# Minibinder variants against ribosomal-protein-alanine acetyltransferase

The target is ribosomal-protein-alanine acetyltransferase from Paeniclostridium sordellii.

Target sequence: MYWSINDKEYKNKLIQINLESLENSKIVIVKQGDKVIGRCDICIMLSLVNCEKVGYVDWIYTLKNFRGRGIGKILLEKSENYFKSRFVSYYFLMTASNEQAQEFYHRQDSLKFSKREVAEKDF

Starting binder: MSEKFSIRVYNKKSGNTYEFDIERNSDGLLTFIFDVFSDNDDENKLMFKVFDKIEELVDKNASIEEIAEGLQKILDKRDFYFEIEEKED

Predicted complex (target, then binder):
């Protein structure tokens, strides 16, 4: 499981990635003591047609034993503050379909929900 | 109630900038926001060392001066500089 930034295998893989451009990609972590208990990966994209910055929350995860303590809310709030500080106009994420994730996202203030198809193509 | 600060590390040659945002919450939780990515493998390794030092010192409740001292030792005689900015909640 590559969720922890302190994981040696994860760090080795990250160092080996040929990153031509990874502008404005950030990792948000929440720690209790020296233990990482939650993580969120975010990035900022440019919308050239709208001349604005758009945030994207790629992944959000809380350790099973720490769920229900508001860690996910902390991760989103800190991510939102970061987006605001960089003059991002809005952000989006793709909600997981499971009931627990749906309950979490619908509990958040001021999120607007819409349904859209996601088209993917492997290479 | 919460201690909040940012550390920005600048590569003098490339202009690359790396930001580390840290916040102490009143309930004892720490939040870090950071990036360690670049297109330079050696630079990525250096930024991981920078992050590890920041994490170590923050976990020890080090002062801003102690954090700055630790970072200066890592970045000494390199083409990098850094700034630490304390922020209000």
């Amino acid at each position: 499981m590559y969720w922890s930034i302190n994981d040696k295998e994860y760090k080795n893989k990250l160092i080996q990635i040929n990153l031509e451009s990874l502008e404005n990609s950030k990792i948000v972590i929440v720690k209790q003591g020296d233990k990482v208990i939650g993580r969120c990966d975010i990035c900022i994209m440019l919308s050239l047609v709208n001349c604005e910055k758009v945030g994207y929350v790629d992944w959000i995860y809380t350790l099973k034993n720490f769920r229900g303590r508001g860690i996910g809310k902390i991760l989103l709030e800190k991510s939102e503050n970061y987006f605001k500080s960089r003059f991002v106009s809005y952000y989006f994420l793709m909600t997981a379909s499971n009931e627990q994730a749906q309950e979490f996202y619908h509990r958040q203030d001021s999120l607007k929900f819409s349904k859209r198809e996601v088209a993917e193509k492997d290479f | 109630m919460s201690e909040k600060f940012s550390i920005r590390v600048y590569n003098k040659k490339s202009g690359n900038t790396y930001e580390f945002d840290i916040e102490r919450n009143s309930d004892g939780l720490l939040t870090f926001i950071f990036d360690v990515f670049s297109d330079n493998d050696d630079e990525n390794k250096l930024m991981f060392k920078v992050f590890d030092k920041i994490e170590e010192l923050v976990d020890k409740n080090a002062s801003i001066e102690e954090i700055a001292e630790g970072l200066q030792k890592i970045l000494d005689k390199r083409d990098f500089y850094f700034e630490i900015e304390e922020k209000e909640d």

All structures and binding changes here are computational predictions, unconfirmed by measurement.

## Variant 1: F32Y, F37Y, D52M

The binder carrying F32Y, F37Y and D52M is predicted to bind far less well than its parent, the starting design. In the parent, strand residue F32 pairs its backbone with target I29 and lies against target I29 and K31. Loop residue F37 only grazes the target, while helix residue D52 forms a salt bridge with target K11. Methionine cannot keep that bridge, but the variant has no reliable pose to confirm a cause.

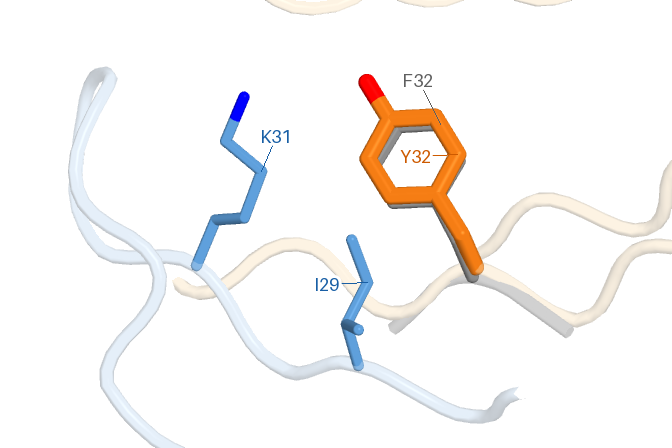
F32Y beside target I29 and K31, with the old side chain gray, the new one orange and target residues blue. Dashes in these pictures mark polar contacts in a single prediction; the text follows the consensus of the predictions, so the two can differ.

## Variant 2: D35E, S38Y, F48Y

The D35E, S38Y, F48Y variant shows sharply reduced predicted binding. The parent's loop residue D35 pairs with target K26, S38 skims target L19, and helix residue F48 rests against target K11 and L14. Extra loop bulk or a hydroxyl near that leucine could be costly, though the new contacts are unresolved.

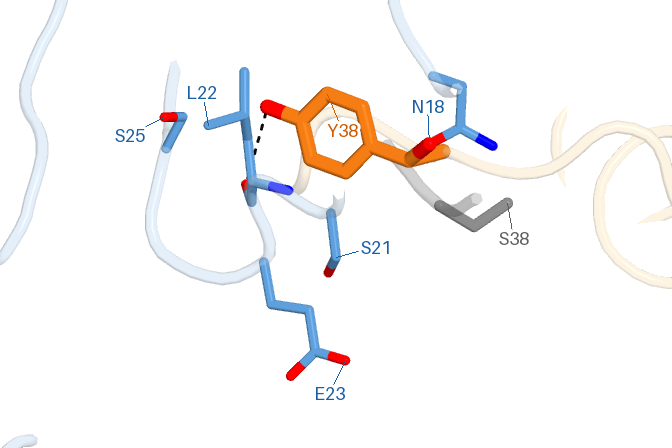
S38Y near target N18, S21, L22, E23 and S25.

## Variant 3: L29A, F51A

With L29A and F51A, binding would probably be severely compromised. Binder L29 covers target V30 and Q32 from the strand, and F51 meets target I5 from the helix. Alanine removes most of both side chains, so lost hydrophobic contact plausibly explains why no dependable complex emerges.

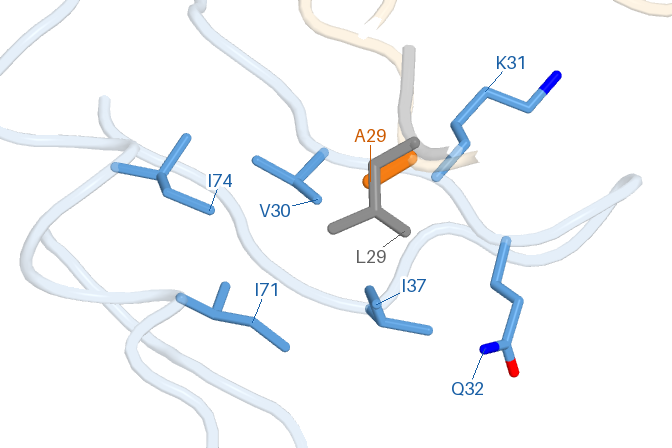
L29A among target V30, Q32, I37, I71 and I74.

## Variant 4: G28E, F37M

Together, G28E and F37M greatly weaken modelled binding, leaving the pose uncertain. Binder G28 has no lasting target contact, and F37 only brushes target L19 and L22, so the contacts do not explain the loss. Glycine may permit a backbone shape that glutamate disfavors.

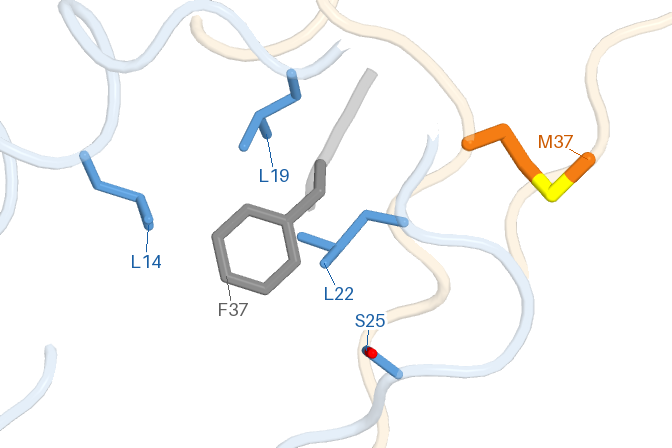
F37M near target L14, L19, L22 and S25, with the variant laid onto the parent's pose.

## Variant 5: N25E, L29S, T31E

Compared with the parent, the binder carrying N25E, L29S and T31E shows a large predicted loss of affinity. The parent's N25 hydrogen-bonds to target K78, T31 leans on the same lysine, and L29 touches target V30 and Q32. Glutamates might seem suited to a lysine, yet no credible pose results. This stretch of the binder's strand may need nonpolar surface more than charge.

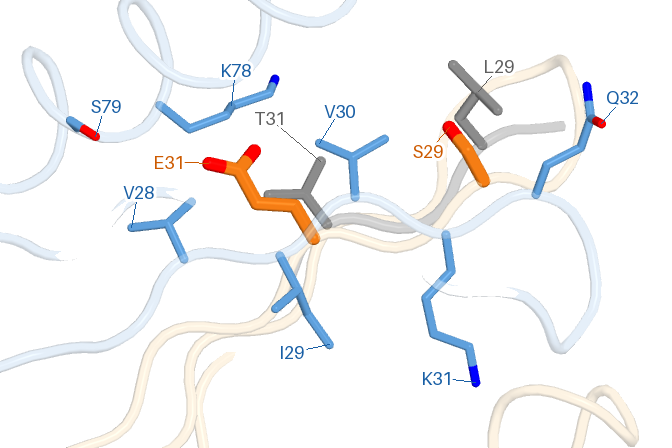
T31E and L29S near target V28, V30, Q32 and K78, with the variant laid onto the parent's pose.

## Variant 6: D21E, I33L, F37H

The combination of D21E, I33L and F37H is predicted to reduce affinity. Binder D21 and F37 are peripheral, whereas I33 nestles among target K26, V28, K78 and Y82. Leucine lacks the branching next to the backbone that suits isoleucine to strands. That may matter, but the mutations are not separated and the pose is unreliable.

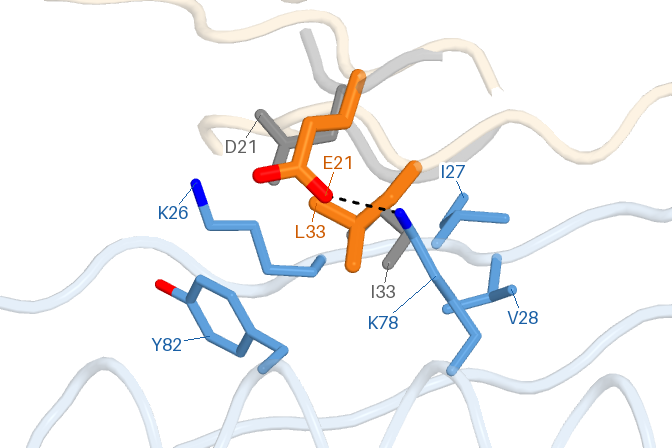
I33L and D21E near target K26, V28, K78 and Y82.

## Variant 7: F34Y, D39L, F48L

The binder with F34Y, D39L and F48L falls far short of the parent in predicted binding. The parent's F34 pairs its backbone with target I27 and contacts target I5, I27 and I29. Its D39 lies lightly against target L19 and E20, and F48 covers target K11 and L14. Leucine at 48 may fill that space poorly, although without a settled pose any of the mutations could be responsible.

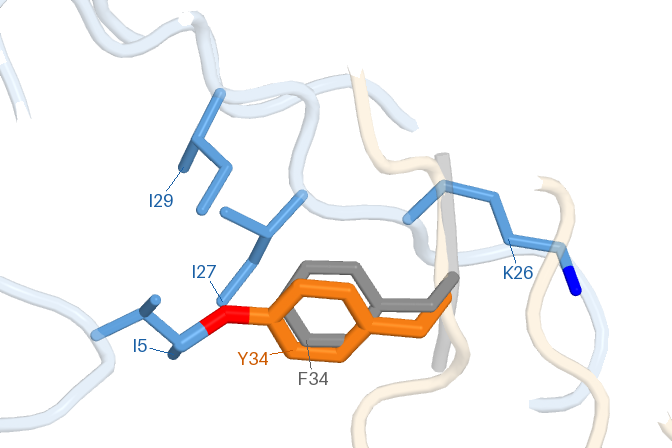
F34Y beside target I5, K26, I27 and I29.

## Variant 8: I33Q, D35Y, E55H

The I33Q, D35Y, E55H variant shows reduced binding in the model. Glutamine puts a polar group where binder I33 meets target V28 and its neighbors. The other mutations remove the acids that pair with target K26 and K31, respectively. Either kind of change could contribute, and the new contacts remain undetermined.

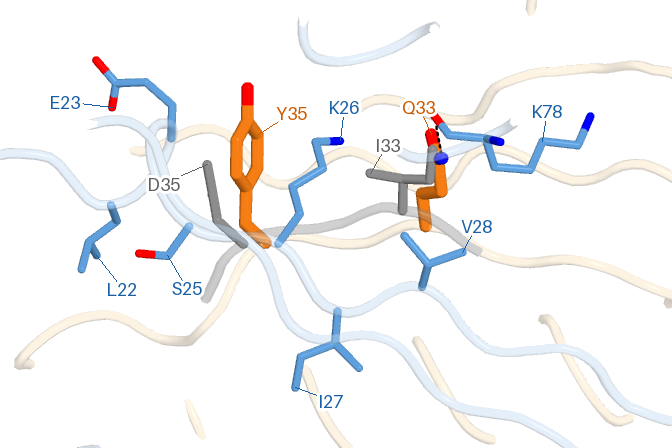
I33Q and D35Y near target S25, K26, V28 and K78.

## Variant 9: E19Q, T31L, E55R

If E19Q, T31L and E55R are made, binding is expected to suffer badly. Binder E19 loses the charge that pairs with target R86, and leucine replaces the threonine touching target K78. Arginine at 55 puts a positive charge where the parent forms a salt bridge with target K31. Repulsion is a reasonable guess, with no trustworthy pose to check it.

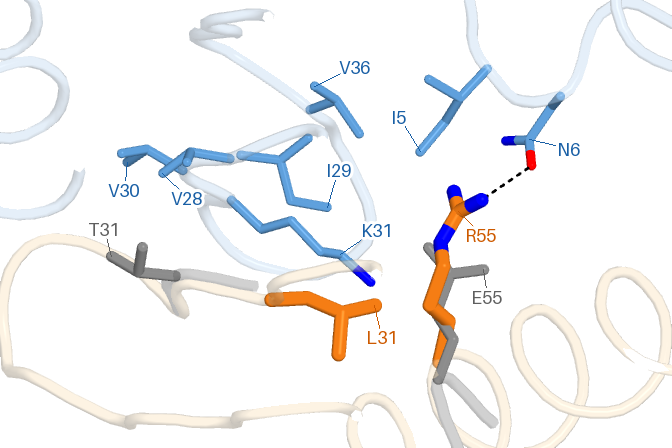
T31L and E55R near target N6, V28, V30 and K31.

## Variant 10: E19K, E23L, D41L

E19K, E23L and D41L strongly weaken predicted binding, and the binder's placement becomes uncertain. In the parent, E19 and E23 form salt bridges with target R86 and K78, respectively, while D41 just reaches target I15. Removing these acids and adding a lysine probably spoils the charge match with this basic face.

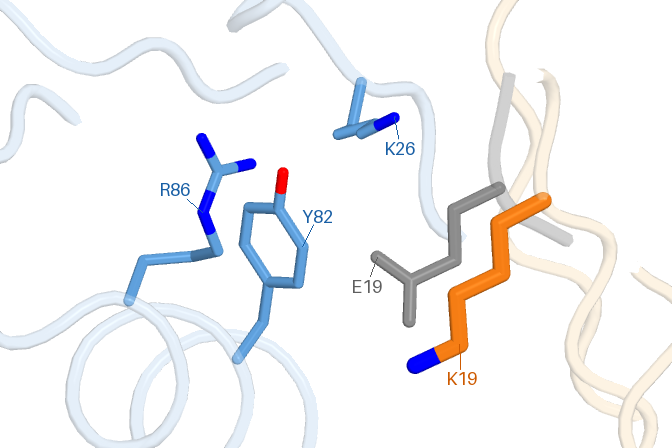
E19K near target K26, Y82 and R86.

## Variant 11: F32I, F37L, E55Q

Relative to the parent, the binder carrying F32I, F37L and E55Q shows a predicted gain in affinity. Binder I32 keeps the backbone bond and side-chain contact with target I29 but no longer touches target K31. L37 settles against target L14, where phenylalanine only grazed target L19 and L22. Q55 trades the salt bridge for hydrogen bonds to target N6 and K31.

Elsewhere, binder L30 gains contact with target K31, and binder D59 with target D34. Binder E23 no longer lies against target K78, nor binder I33 against target Y82. Isoleucine's preference for strands and a better-seated loop may both help. This variant becomes the parent.

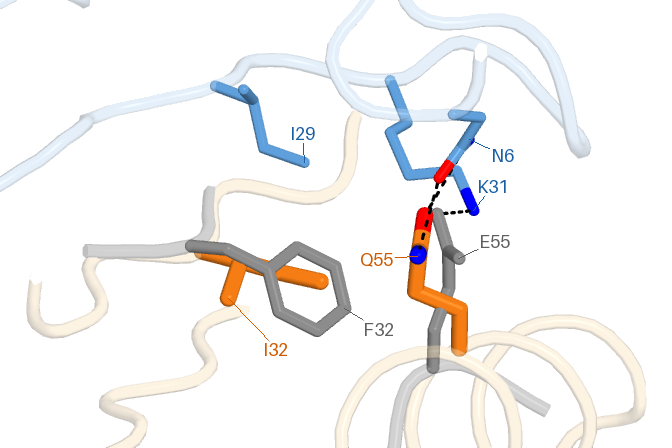
F32I and E55Q beside target N6, I29 and K31.

## Variant 12: T31I, F34Y, D39S

Adding T31I, F34Y and D39S is predicted to enhance affinity. Binder I31 retains threonine's contact with target K78 and also reaches target I74, a plausible benefit of a more hydrophobic, strand-favoring side chain. Y34 keeps the backbone bond and contact with target I27 but loses target I5 and I29. S39 gives up a backbone bond that the parent's D39 makes with target L19.

Binder E19 gains a salt bridge with target K26 and binder D41 touches target I15, while binder V36 leaves target S25. F34Y also appears in variant 7, so tyrosine is evidently tolerated in some settings, without being a demonstrated benefit. All three mutations carry forward.

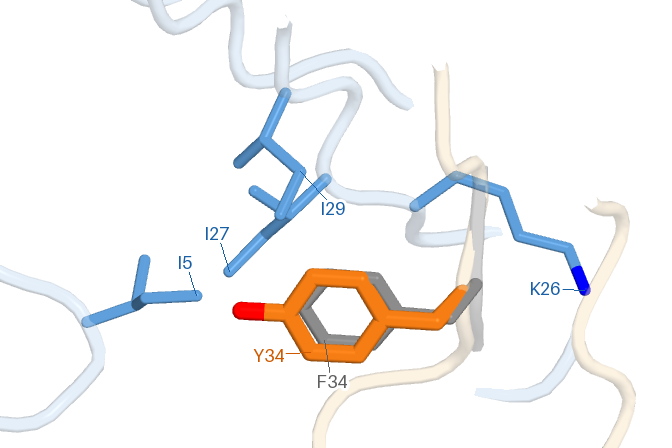
F34Y beside target I5, K26, I27 and I29.

## Variant 13: V36L, Q55Y

The binder carrying V36L and Q55Y greatly underperforms its new parent in predicted binding. The parent's loop residue V36 fits against target L14 and I27, and Q55 hydrogen-bonds to target K31. Both replacements are larger, so crowding may be why no convincing pose is found.

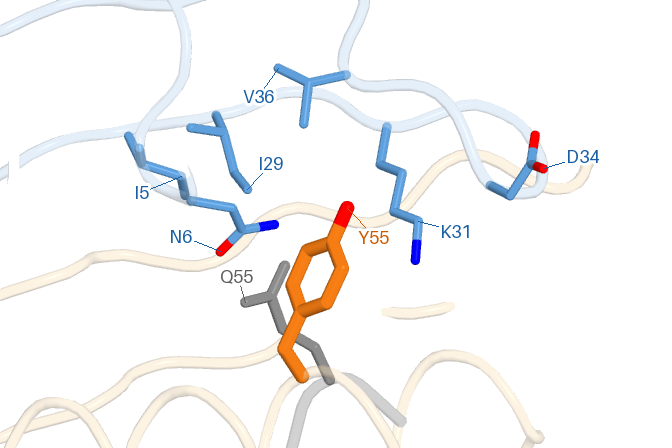
Q55Y near target I5, N6, I29 and K31.

## Variant 14: E23D, N25F, Y34K

The E23D, N25F, Y34K variant shows much poorer computed binding. Aspartate shortens the side chain that pairs with target K78, and phenylalanine adds bulk where binder N25 now only skims target I74. Lysine replaces the ring lying on target I27, probably a poor match for that hydrophobic surface. The pose is too uncertain to apportion the loss.

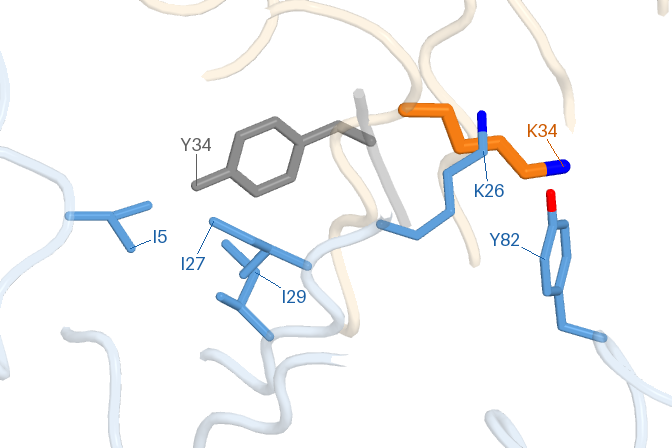
Y34K near target I5, K26, I27 and I29, with the variant laid onto the parent's pose.

## Variant 15: L30I, V36P

With L30I and V36P, binding would probably improve. Binder I30 keeps the backbone bond to target K31, though it loses leucine's side-chain contact there. P36 contacts target S25 and I27, where valine touched target L14 and I27. The contacts alone offer little explanation, but isoleucine may steady the strand and proline may stiffen the loop. This variant is the new parent.

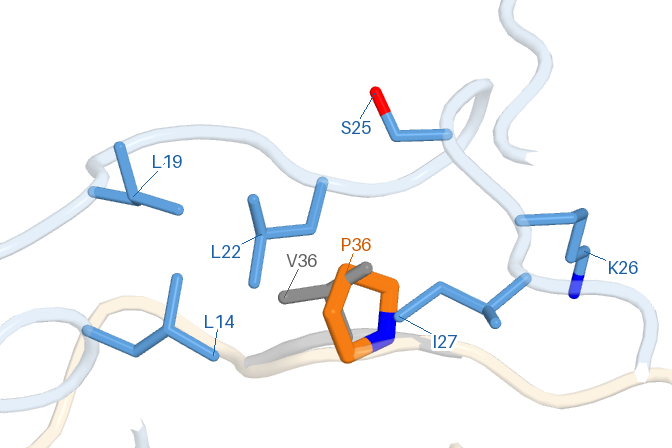
V36P near target L14, S25, K26 and I27.

## Variant 16: L29E, I30S, D52E

L29E, I30S and D52E together weaken predicted binding. Binder E29 only brushes target K31 and Q32, losing leucine's hold on target V30 and Q32. S30 preserves the backbone bond to target K31. E52 keeps the negative charge but loses the salt bridge to target K11. A new backbone bond between binder G28 and target G33 apparently fails to compensate, and the parent is retained.

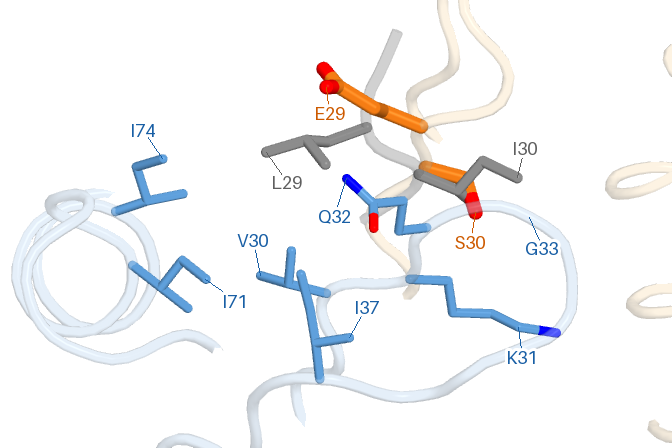
L29E and I30S near target V30, K31, Q32 and G33.

## The resulting design and what the target favors

The best design is variant 15, which combines L30I, T31I, F32I, F34Y, V36P, F37L, D39S and E55Q. It has a confidently modelled interface and is predicted to bind far better than the start.

Final binder: MSEKFSIRVYNKKSGNTYEFDIERNSDGLIIIIYDPLSSNDDENKLMFKVFDKIQELVDKNASIEEIAEGLQKILDKRDFYFEIEEKED

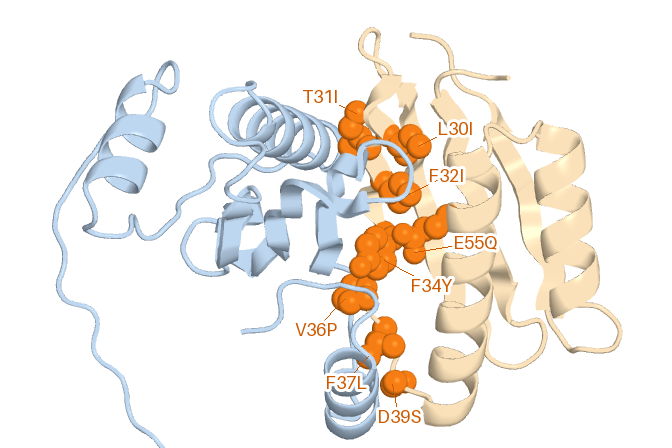
The whole final complex, with the target pale blue, the binder pale orange and side chains that differ from the start as orange spheres.

The predictions favor a binder strand that pairs with the target's own, with backbone bonds from binder positions 30, 32 and 34 to target K31, I29 and I27. Its preferred side chains are largely hydrophobic: leucine at 29 against target V30, isoleucines from 30 to 33, and an aromatic ring at 34, which in the final model touches both target I27 and I29. Proline suits loop position 36, and the binder's helix supplies F48 against target K11 and I15 and F51 against target I5.

Around this core, the models favor acids facing the target's basic residues. Binder E19 pairs with target K26 and R86, binder E23 with target K78, binder D35 with target K26, binder D52 with target K11, and binder D59 with target K31. Neutral glutamine serves at binder position 55.

The predictions disfavor small or polar replacements at binder positions 29 and 33, positive charges opposite target R86 or K31, and rings at binder position 55. Because every variant combines mutations, these preferences are inferred from groups of changes, and none is established for a single residue.